A tryptophan on a helix marks one edge of this site, beside a strand that runs into a loop rich in acidic residues. The target is a protein from Actinomycetota containing a putative pyridoxamine 5'-phosphate oxidase domain, and the binder is an antibody Fv. All structures and outcomes here come from computation on predicted interfaces, not from measurement.

Target sequence: MLVTTDPGPHAIPVSWPVRAGDRQILLSLKFDRGSLARLRERPQVALLILGGGNVALCARGTARVIAEQMPDAADYVAVRIDVEAIDDHRQSAFAVAGGIQRTVLDPAELHALEGRVNTLRAWADGQN

Starting design: VH: QVQLVQSGAEVKKPGASVKVSCKAFGYTFEYPFVHWVRQAPGQGLEWVGWILYIFGQTNYAQKFQGRVTMTRDTSISTAYMELSRLRSDDTAVYYCARSINGRRDLAIWGQGTMVTVSS VL: DIQMTQSPSSVSASVGDRVTIACRASESVSKLLNWYQQRPGKAPQLLIYAASNLQSGVPSRFSGSGSGTDFTLTINSLQPEDFATYYCQQAKSFRRTFGGGTKLEIK

The two are predicted to dock like this:
Amino acid sequence: MLVTTDPGPHAIPVSWPVRAGDRQILLSLKFDRGSLARLRERPQVALLILGGGNVALCARGTARVIAEQMPDAADYVAVRIDVEAIDDHRQSAFAVAGGIQRTVLDPAELHALEGRVNTLRAWADGQN
Amino acid sequence: QVQLVQSGAEVKKPGASVKVSCKAFGYTFEYPFVHWVRQAPGQGLEWVGWILYIFGQTNYAQKFQGRVTMTRDTSISTAYMELSRLRSDDTAVYYCARSINGRRDLAIWGQGTMVTVSS
Amino acid sequence: DIQMTQSPSSVSASVGDRVTIACRASESVSKLLNWYQQRPGKAPQLLIYAASNLQSGVPSRFSGSGSGTDFTLTINSLQPEDFATYYCQQAKSFRRTFGGGTKLEIK
């Protein structure tokens, strides 16, 4: 979940953030998303991650556009979050067993998403 | 605050190559596309291509495919456009340009580089 | 490639006039359409981005409208510095394209 401000808080789900090194996260947003306009104005963002293996954290940092147009997806913008702090939200009484489960309604859209994620992963690996 | 400064005018003969540079000052050159646009004397603007500066991926207009090469050197904040097999109709001012905040516009332009191709 | 057709190719007008310049795309570009002004001997300058957003420092007498294939640039109450050439440009496809330009001349 990506959290932006302008001026109040606004949160959106994001499909597939990609880790890039120790303190960077890559993600893609459609060019017309309101959160993209917000992070251009106020680049301080938070990313809440809940997932399997008891992953419960909030990454806080500065967002910037790293590609105005993804090379393989003309309508998508690539964003990098430079992580400045990580808040640990794990609890002693409960463990997060899994993230949000989704049913694929359109296999072509899943394929397109996988293509964008592969591009972000390639960029993350090239920055090492 | 970002400024683009291009290399100086060039005079070339047909069949030669030219390499134009575009250096960025005042900062955040690191990630957006750098576009190249040309304008022949008395003519309109013609898009040549872009380079995704940090990753080096390129896209060229169809008519320049096979004759143009765009590169960059991130250590000196400089992008390059090389045009080969020059013809007299390649005589033009060549501009580099980029957006602000990763928008899909050309908000910042270099001063232009005149390339003259004559025998 | 997306073809951009700009009209008129030239227009004569007086200081204080209202001028409208049209731009048509061969296929939808959504709102991904920019407008530029170029004075003689100078690099182009961005006026309008994403169809209707005024670039910082551009006077409010400039406005843009449209979506899809049909776009307009309007200049209210022309000033002496507005006599220049104007270009539209789509940014929907990977390969950008410019319109042919509109030369605005003093009458």

Binder residues carry H: for the heavy chain or L: for the light chain, and target residues have no prefix. Numbering is sequential along each chain. Each round mutates the working design, the best so far, and is compared with it.

Q: In CDR-H3, H:R104 hydrogen-bonds to the backbone of E68 and A74 and lies against Q69. What does H:R104W do?

A: The variant ranks lower, and its pose cannot be predicted reliably. Arginine offers several hydrogen-bond donors and a positive charge beside an acidic loop, which a rigid, neutral indole probably cannot replace.

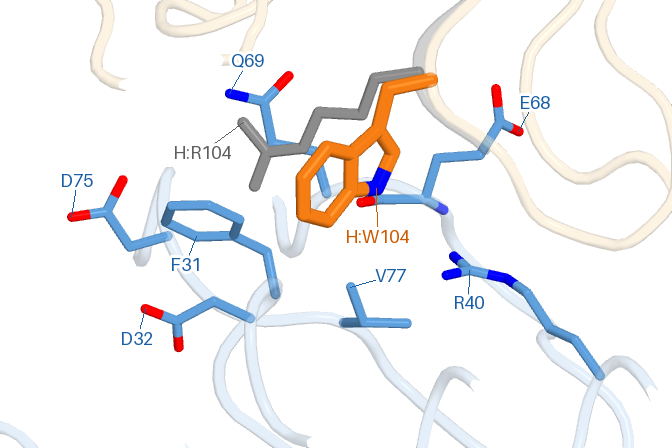
H:R104W overlaid on the earlier pose near E68, Q69 and D75, with the old side chain gray, the new one orange and target residues blue. Here and below, any dashes link polar atoms that lie close in one sampled model; the text counts only contacts that most of the models share.

Q: The backbone of H:G102 hydrogen-bonds to R40. How does H:G102D fare?

A: It ranks lower, with no dependable pose. Aspartate could in principle pair with arginine, but this turn may need glycine's flexibility or lack room for a side chain.

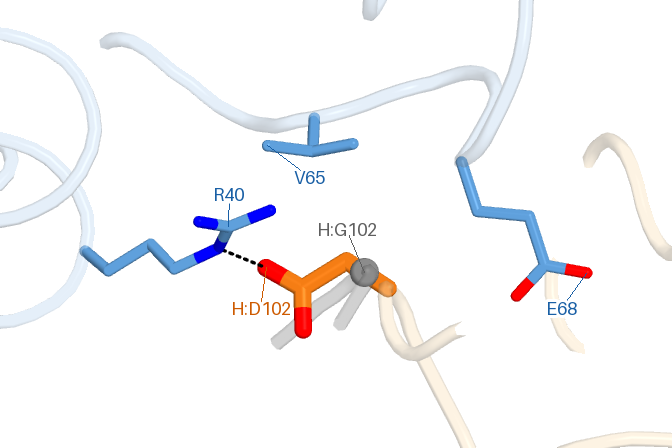
H:G102D with R40, V65 and E68.

Q: H:R104D reverses the charge of the residue that bonds to the backbone of E68 and A74. What follows?

A: The ranking is lower and the placement uncertain. Aspartate is short, cannot donate hydrogen bonds to backbone carbonyls, and may be repelled by E68 and D75.

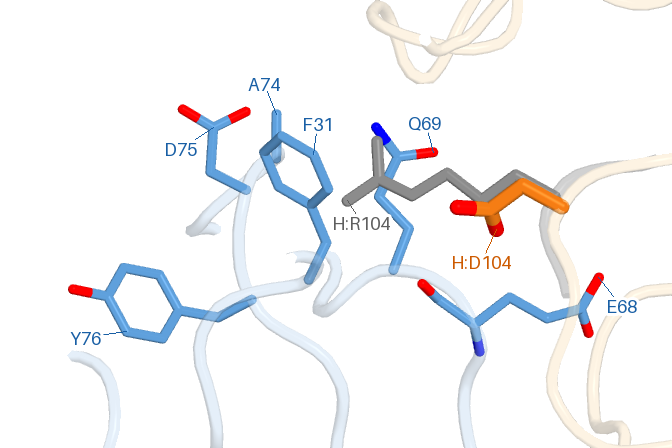
H:R104D overlaid on the earlier pose near E68, A74 and D75.

Q: In CDR-H1, H:Y31 makes no consistent contact with the target. What happens when H:Y31F removes its hydroxyl?

A: The design ranks about the same, so tyrosine stays. Phenylalanine finds no regular partner either, although H:W50 now touches P71. The hydroxyl seems to contribute little in this design.

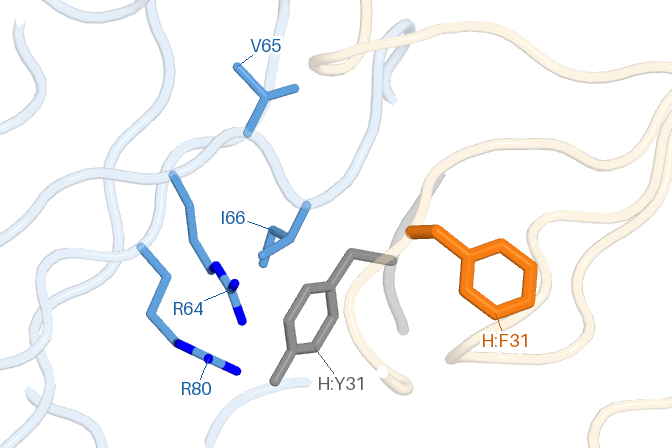
H:Y31F with R64, I66 and R80.

Q: In CDR-L3, L:K92 forms a salt bridge with D75, and its backbone hydrogen-bonds to Q69. Where does L:K92H rank?

A: Lower, and the model cannot settle on a complex. Histidine is shorter than lysine and mostly uncharged at neutral pH, so loss of the pairing with D75 is a likely cause.

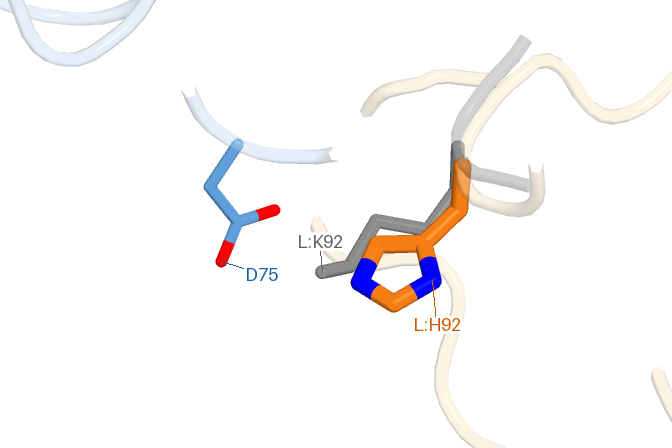
L:K92H with D75.

Q: In CDR-H2, the ring of H:F55 rests against I66, W123 and Q127. What is the effect of H:F55A?

A: It ranks higher and becomes the working design. Alanine still touches W123, while H:I54 now meets I66 and H:L52 reaches P71. The hydrogen bond from H:Q57 to W123 is lost, as is the contact of L:F94 with D72. Removing the ring may let neighbouring side chains settle against the target.

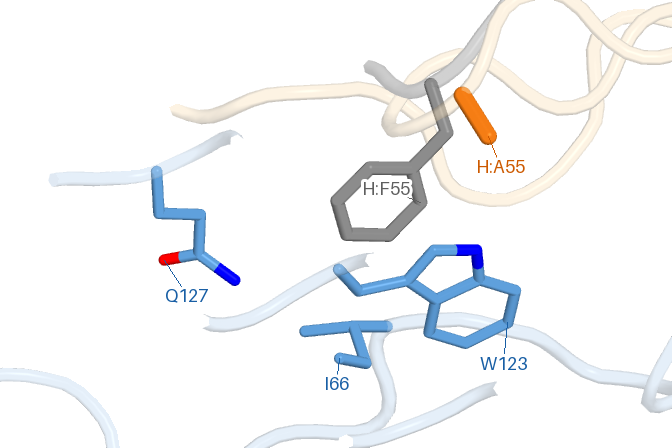
H:F55A with I66, W123 and Q127.

Q: H:N101 lies against R40, with hydrogen bonds involving both its own backbone and that of R40. How does H:N101Y compare?

A: This variant ranks far lower and has no reliable pose. A large aromatic ring may not fit where CDR-H3 approaches R40 so closely.

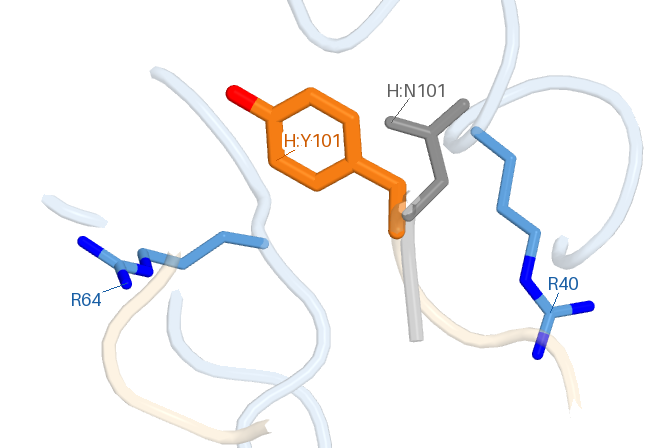
H:N101Y overlaid on the earlier pose near R40 and R64.

Q: H:S99 hydrogen-bonds to E68, while H:R104 touches F31 and Q69 and bonds to the backbone of E68 and A74. What do H:S99N and H:R104L do together?

A: The pair ranks far lower, leaving the geometry unresolved. Leucine cannot make arginine's side-chain hydrogen bonds, consistent with the earlier losses at this position. Asparagine might also crowd E68, and the two effects cannot be separated.

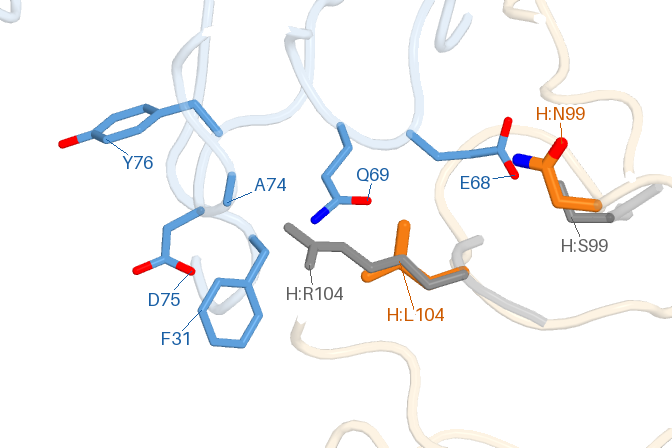
H:S99N and H:R104L overlaid on the earlier pose near F31, E68, Q69 and A74.

Q: H:I54 sits against I66. What comes of making it aromatic with H:I54F?

A: The ranking is essentially unchanged, and the mutation is not kept. The ring touches both I66 and W123, and L:F94 regains D72. However, H:L52 leaves P71 and H:N101 loses its bond to the backbone of R40, so gains and losses may cancel.

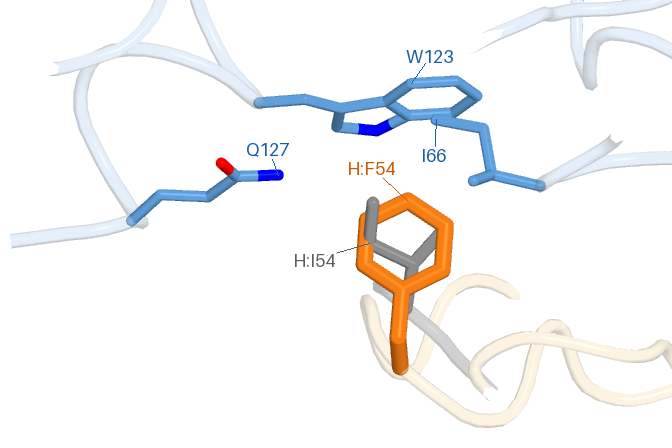
H:I54F with I66, W123 and Q127.

Q: H:N101E puts an acid in place of the asparagine that touches and hydrogen-bonds to R40. How does it rank?

A: Far lower, with no trustworthy pose to inspect. Opposite charges help only when geometry lets them pair, and glutamate may instead disturb the backbone contact or be repelled by nearby E41.

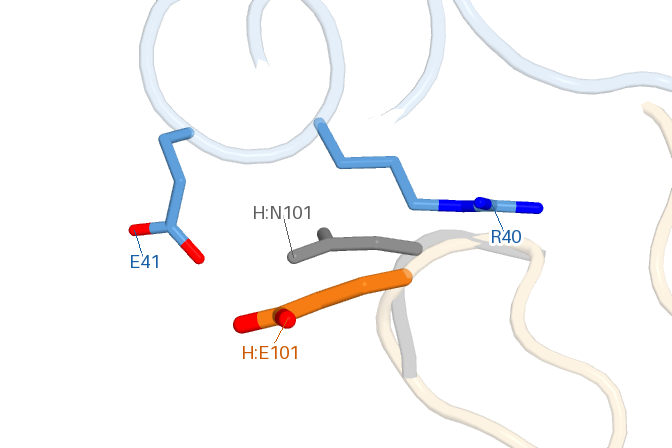
H:N101E overlaid on the earlier pose near R40 and E41.

Q: H:F29 has no persistent contact with the target. What is the result of H:F29E?

A: The design ranks far lower and cannot be placed with confidence. Interface contacts do not explain this. Phenylalanine here usually points into the antibody and supports CDR-H1, so a charge could distort the loop.

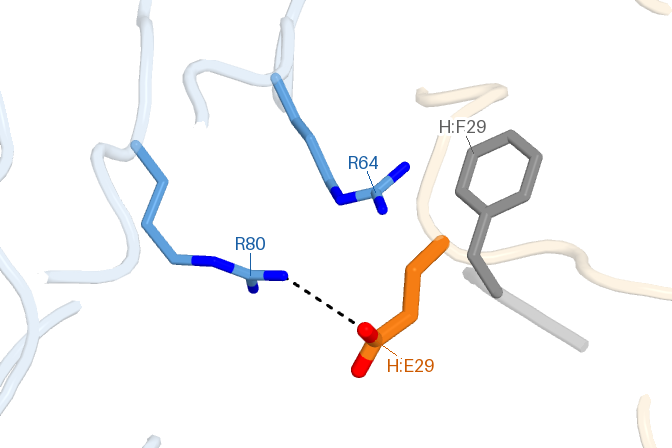
H:F29E with R64 and R80.

Q: H:Q57 rests on P71, and L:S93 only grazes Q69. What happens with H:Q57L plus L:S93T?

A: Together they rank far lower, and the pose is uncertain. Leucine removes a polar group near W123, while threonine adds a branch that could crowd CDR-L3. Either or both may be responsible.

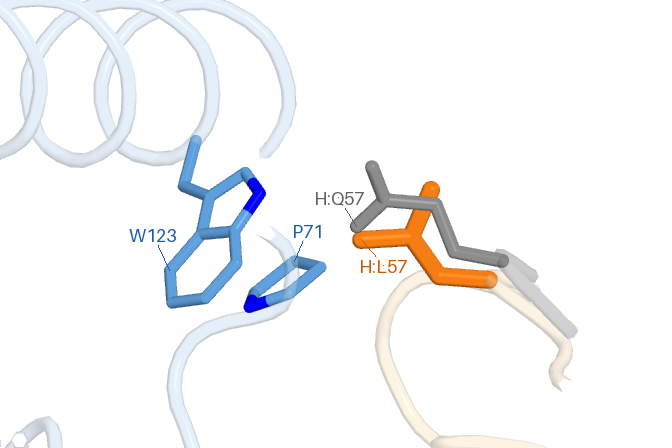
H:Q57L overlaid on the earlier pose near P71 and W123.

Q: H:N101 and H:G102 both hold R40 through backbone hydrogen bonds. How do H:N101D and H:G102Y fare in combination?

A: The result ranks far lower, without a well-defined complex. Neither mutation is isolated, but the loss fits the earlier suggestion that this turn tolerates acids and bulky rings poorly.

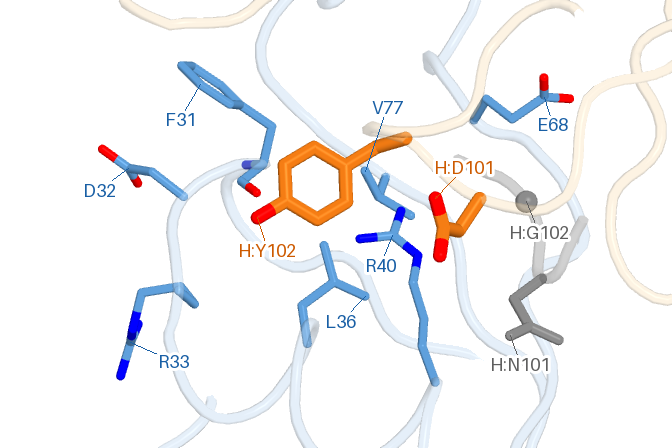
H:N101D and H:G102Y overlaid on the earlier pose near F31, L36, R40 and E68.

Q: In CDR-H1, H:P32 lies against I66 and E68. What does H:P32G change?

A: The variant ranks higher, and H:P32G joins H:F55A in the working design. Glycine makes a backbone-to-backbone hydrogen bond with I66, although H:N101 loses its bond to the backbone of R40. Proline has no amide hydrogen, whereas glycine has one and is flexible, which probably lets the loop pair with the target's strand.

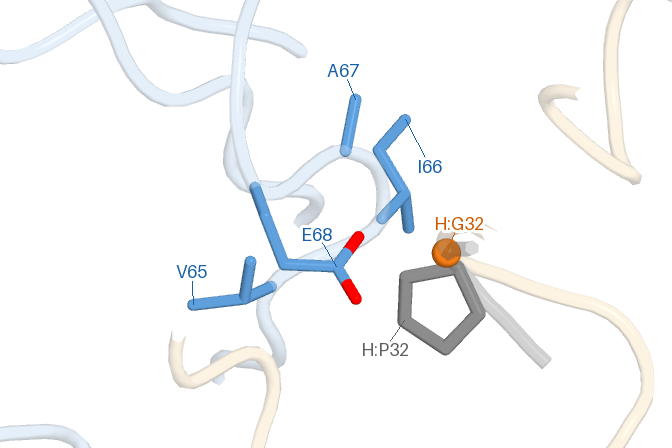
H:P32G with V65, I66, A67 and E68.

Q: L:F94 spreads across Q69, M70, P71 and A74. How does the larger ring of L:F94W do?

A: It ranks about level, so phenylalanine remains. Tryptophan touches Q69 and the stretch from P71 to A74, and hydrogen-bonds to the backbone of M70, while H:L52 loses P71. Either ring appears to cover this loop adequately.

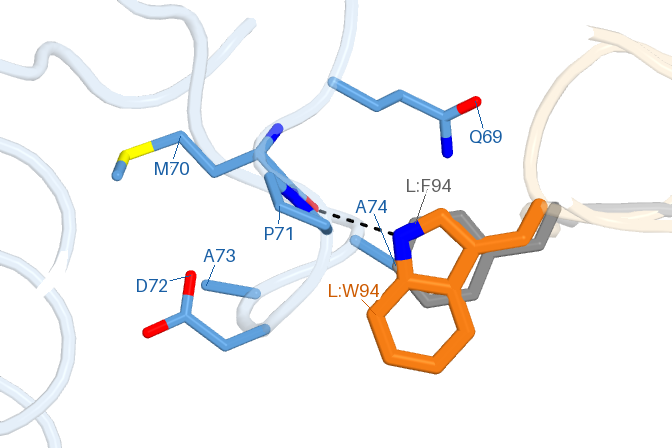
L:F94W with the target loop from Q69 to A74.

Q: H:I54 now touches I66 and Q127, and H:Q57 touches P71. What follows from H:I54F with H:Q57H?

A: The pair ranks far higher, and both enter the working design. H:F54 contacts I66 and W123, while H:H57 lies against P71 and W123 and hydrogen-bonds to the latter. Elsewhere, H:E30 regains a salt bridge with R64 seen in the starting design, L:K92 meets F31, and H:L52 leaves P71.

The two rings plausibly enclose W123 more fully. H:I54F alone made little difference, but that was before H:P32G, so the gain cannot be assigned to histidine alone.

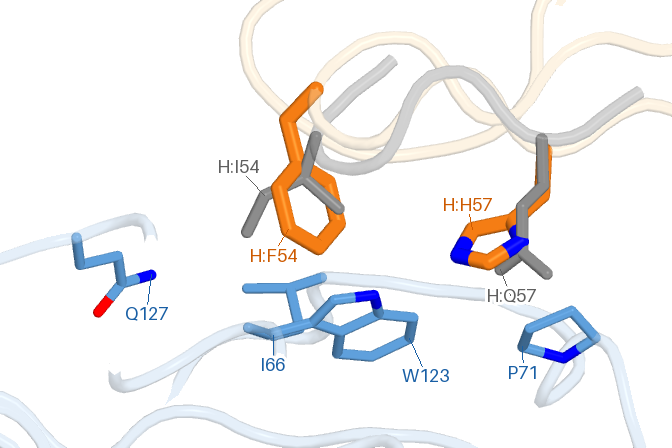
H:I54F and H:Q57H with I66, P71, W123 and Q127.

Q: The backbone of H:N101 bonds to R40, and L:F94 covers Q69, M70, P71, A73 and A74. Where does H:N101L with L:F94S rank?

A: It ranks lower, and neither mutation is kept. Leucine preserves the backbone bond to R40. Serine hydrogen-bonds to Q69 but gives up the ring's broad packing, and L:K92 loses its backbone bond to Q69. The contacts point toward the light-chain change, though a cost from leucine cannot be excluded.

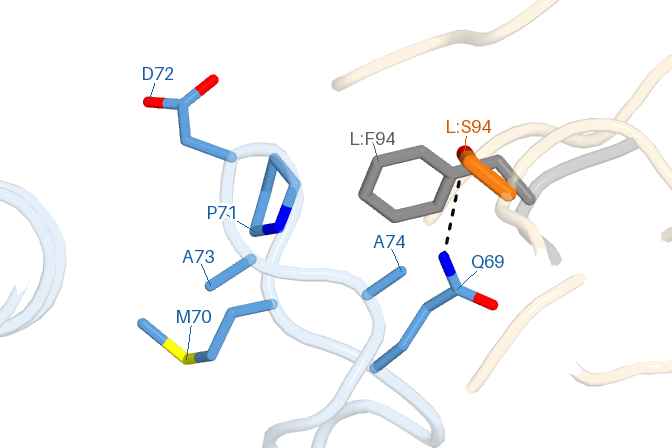
L:F94S with the target loop from Q69 to A74.

The best design overall carries H:P32G, H:I54F, H:F55A and H:Q57H. It ranks far higher than the start, and its interface is predicted with confidence.

Final design: VH: QVQLVQSGAEVKKPGASVKVSCKAFGYTFEYGFVHWVRQAPGQGLEWVGWILYFAGHTNYAQKFQGRVTMTRDTSISTAYMELSRLRSDDTAVYYCARSINGRRDLAIWGQGTMVTVSS VL: DIQMTQSPSSVSASVGDRVTIACRASESVSKLLNWYQQRPGKAPQLLIYAASNLQSGVPSRFSGSGSGTDFTLTINSLQPEDFATYYCQQAKSFRRTFGGGTKLEIK

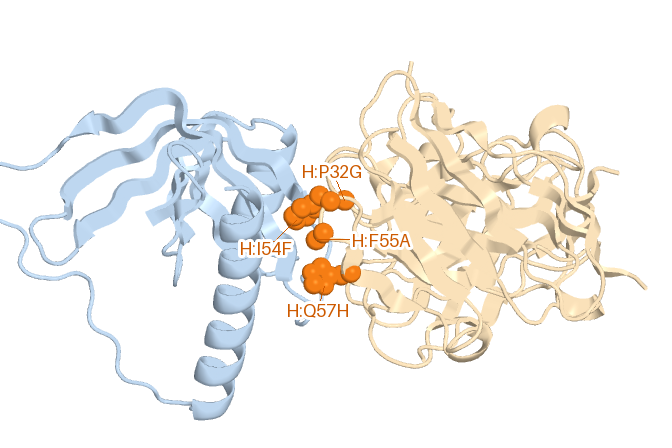
The whole final complex, with the target pale blue, the binder pale orange and side chains that differ from the start as orange spheres.

The predictions favor a binder that surrounds W123 with side chains of well-matched size: leucine at H:52, a small alanine at H:55, and phenylalanine at H:54 together with a hydrogen-bonding histidine at H:57. Along the neighbouring strand, they favor glycine at H:32 for backbone pairing with I66. In the final model, H:E30 pairs with R64, H:Y31 now hydrogen-bonds to R80, and H:F33 covers E68 and Q69.

At the acidic loop, predicted binding is best with long, positively charged side chains: H:R104 for the backbone of E68 and A74, and L:K92 for D75. An aromatic ring at L:94, either phenylalanine or tryptophan, covers the loop's surface. R40 is held by backbone bonds from H:N101 and H:G102, and no variant that alters them ranks as well.

The predictions argue against placing acids or bulky rings in that turn, replacing H:R104 or L:K92, and putting an acid at the probably buried H:F29. Shrinking L:F94 also looks unfavorable, though it is tested only alongside another mutation.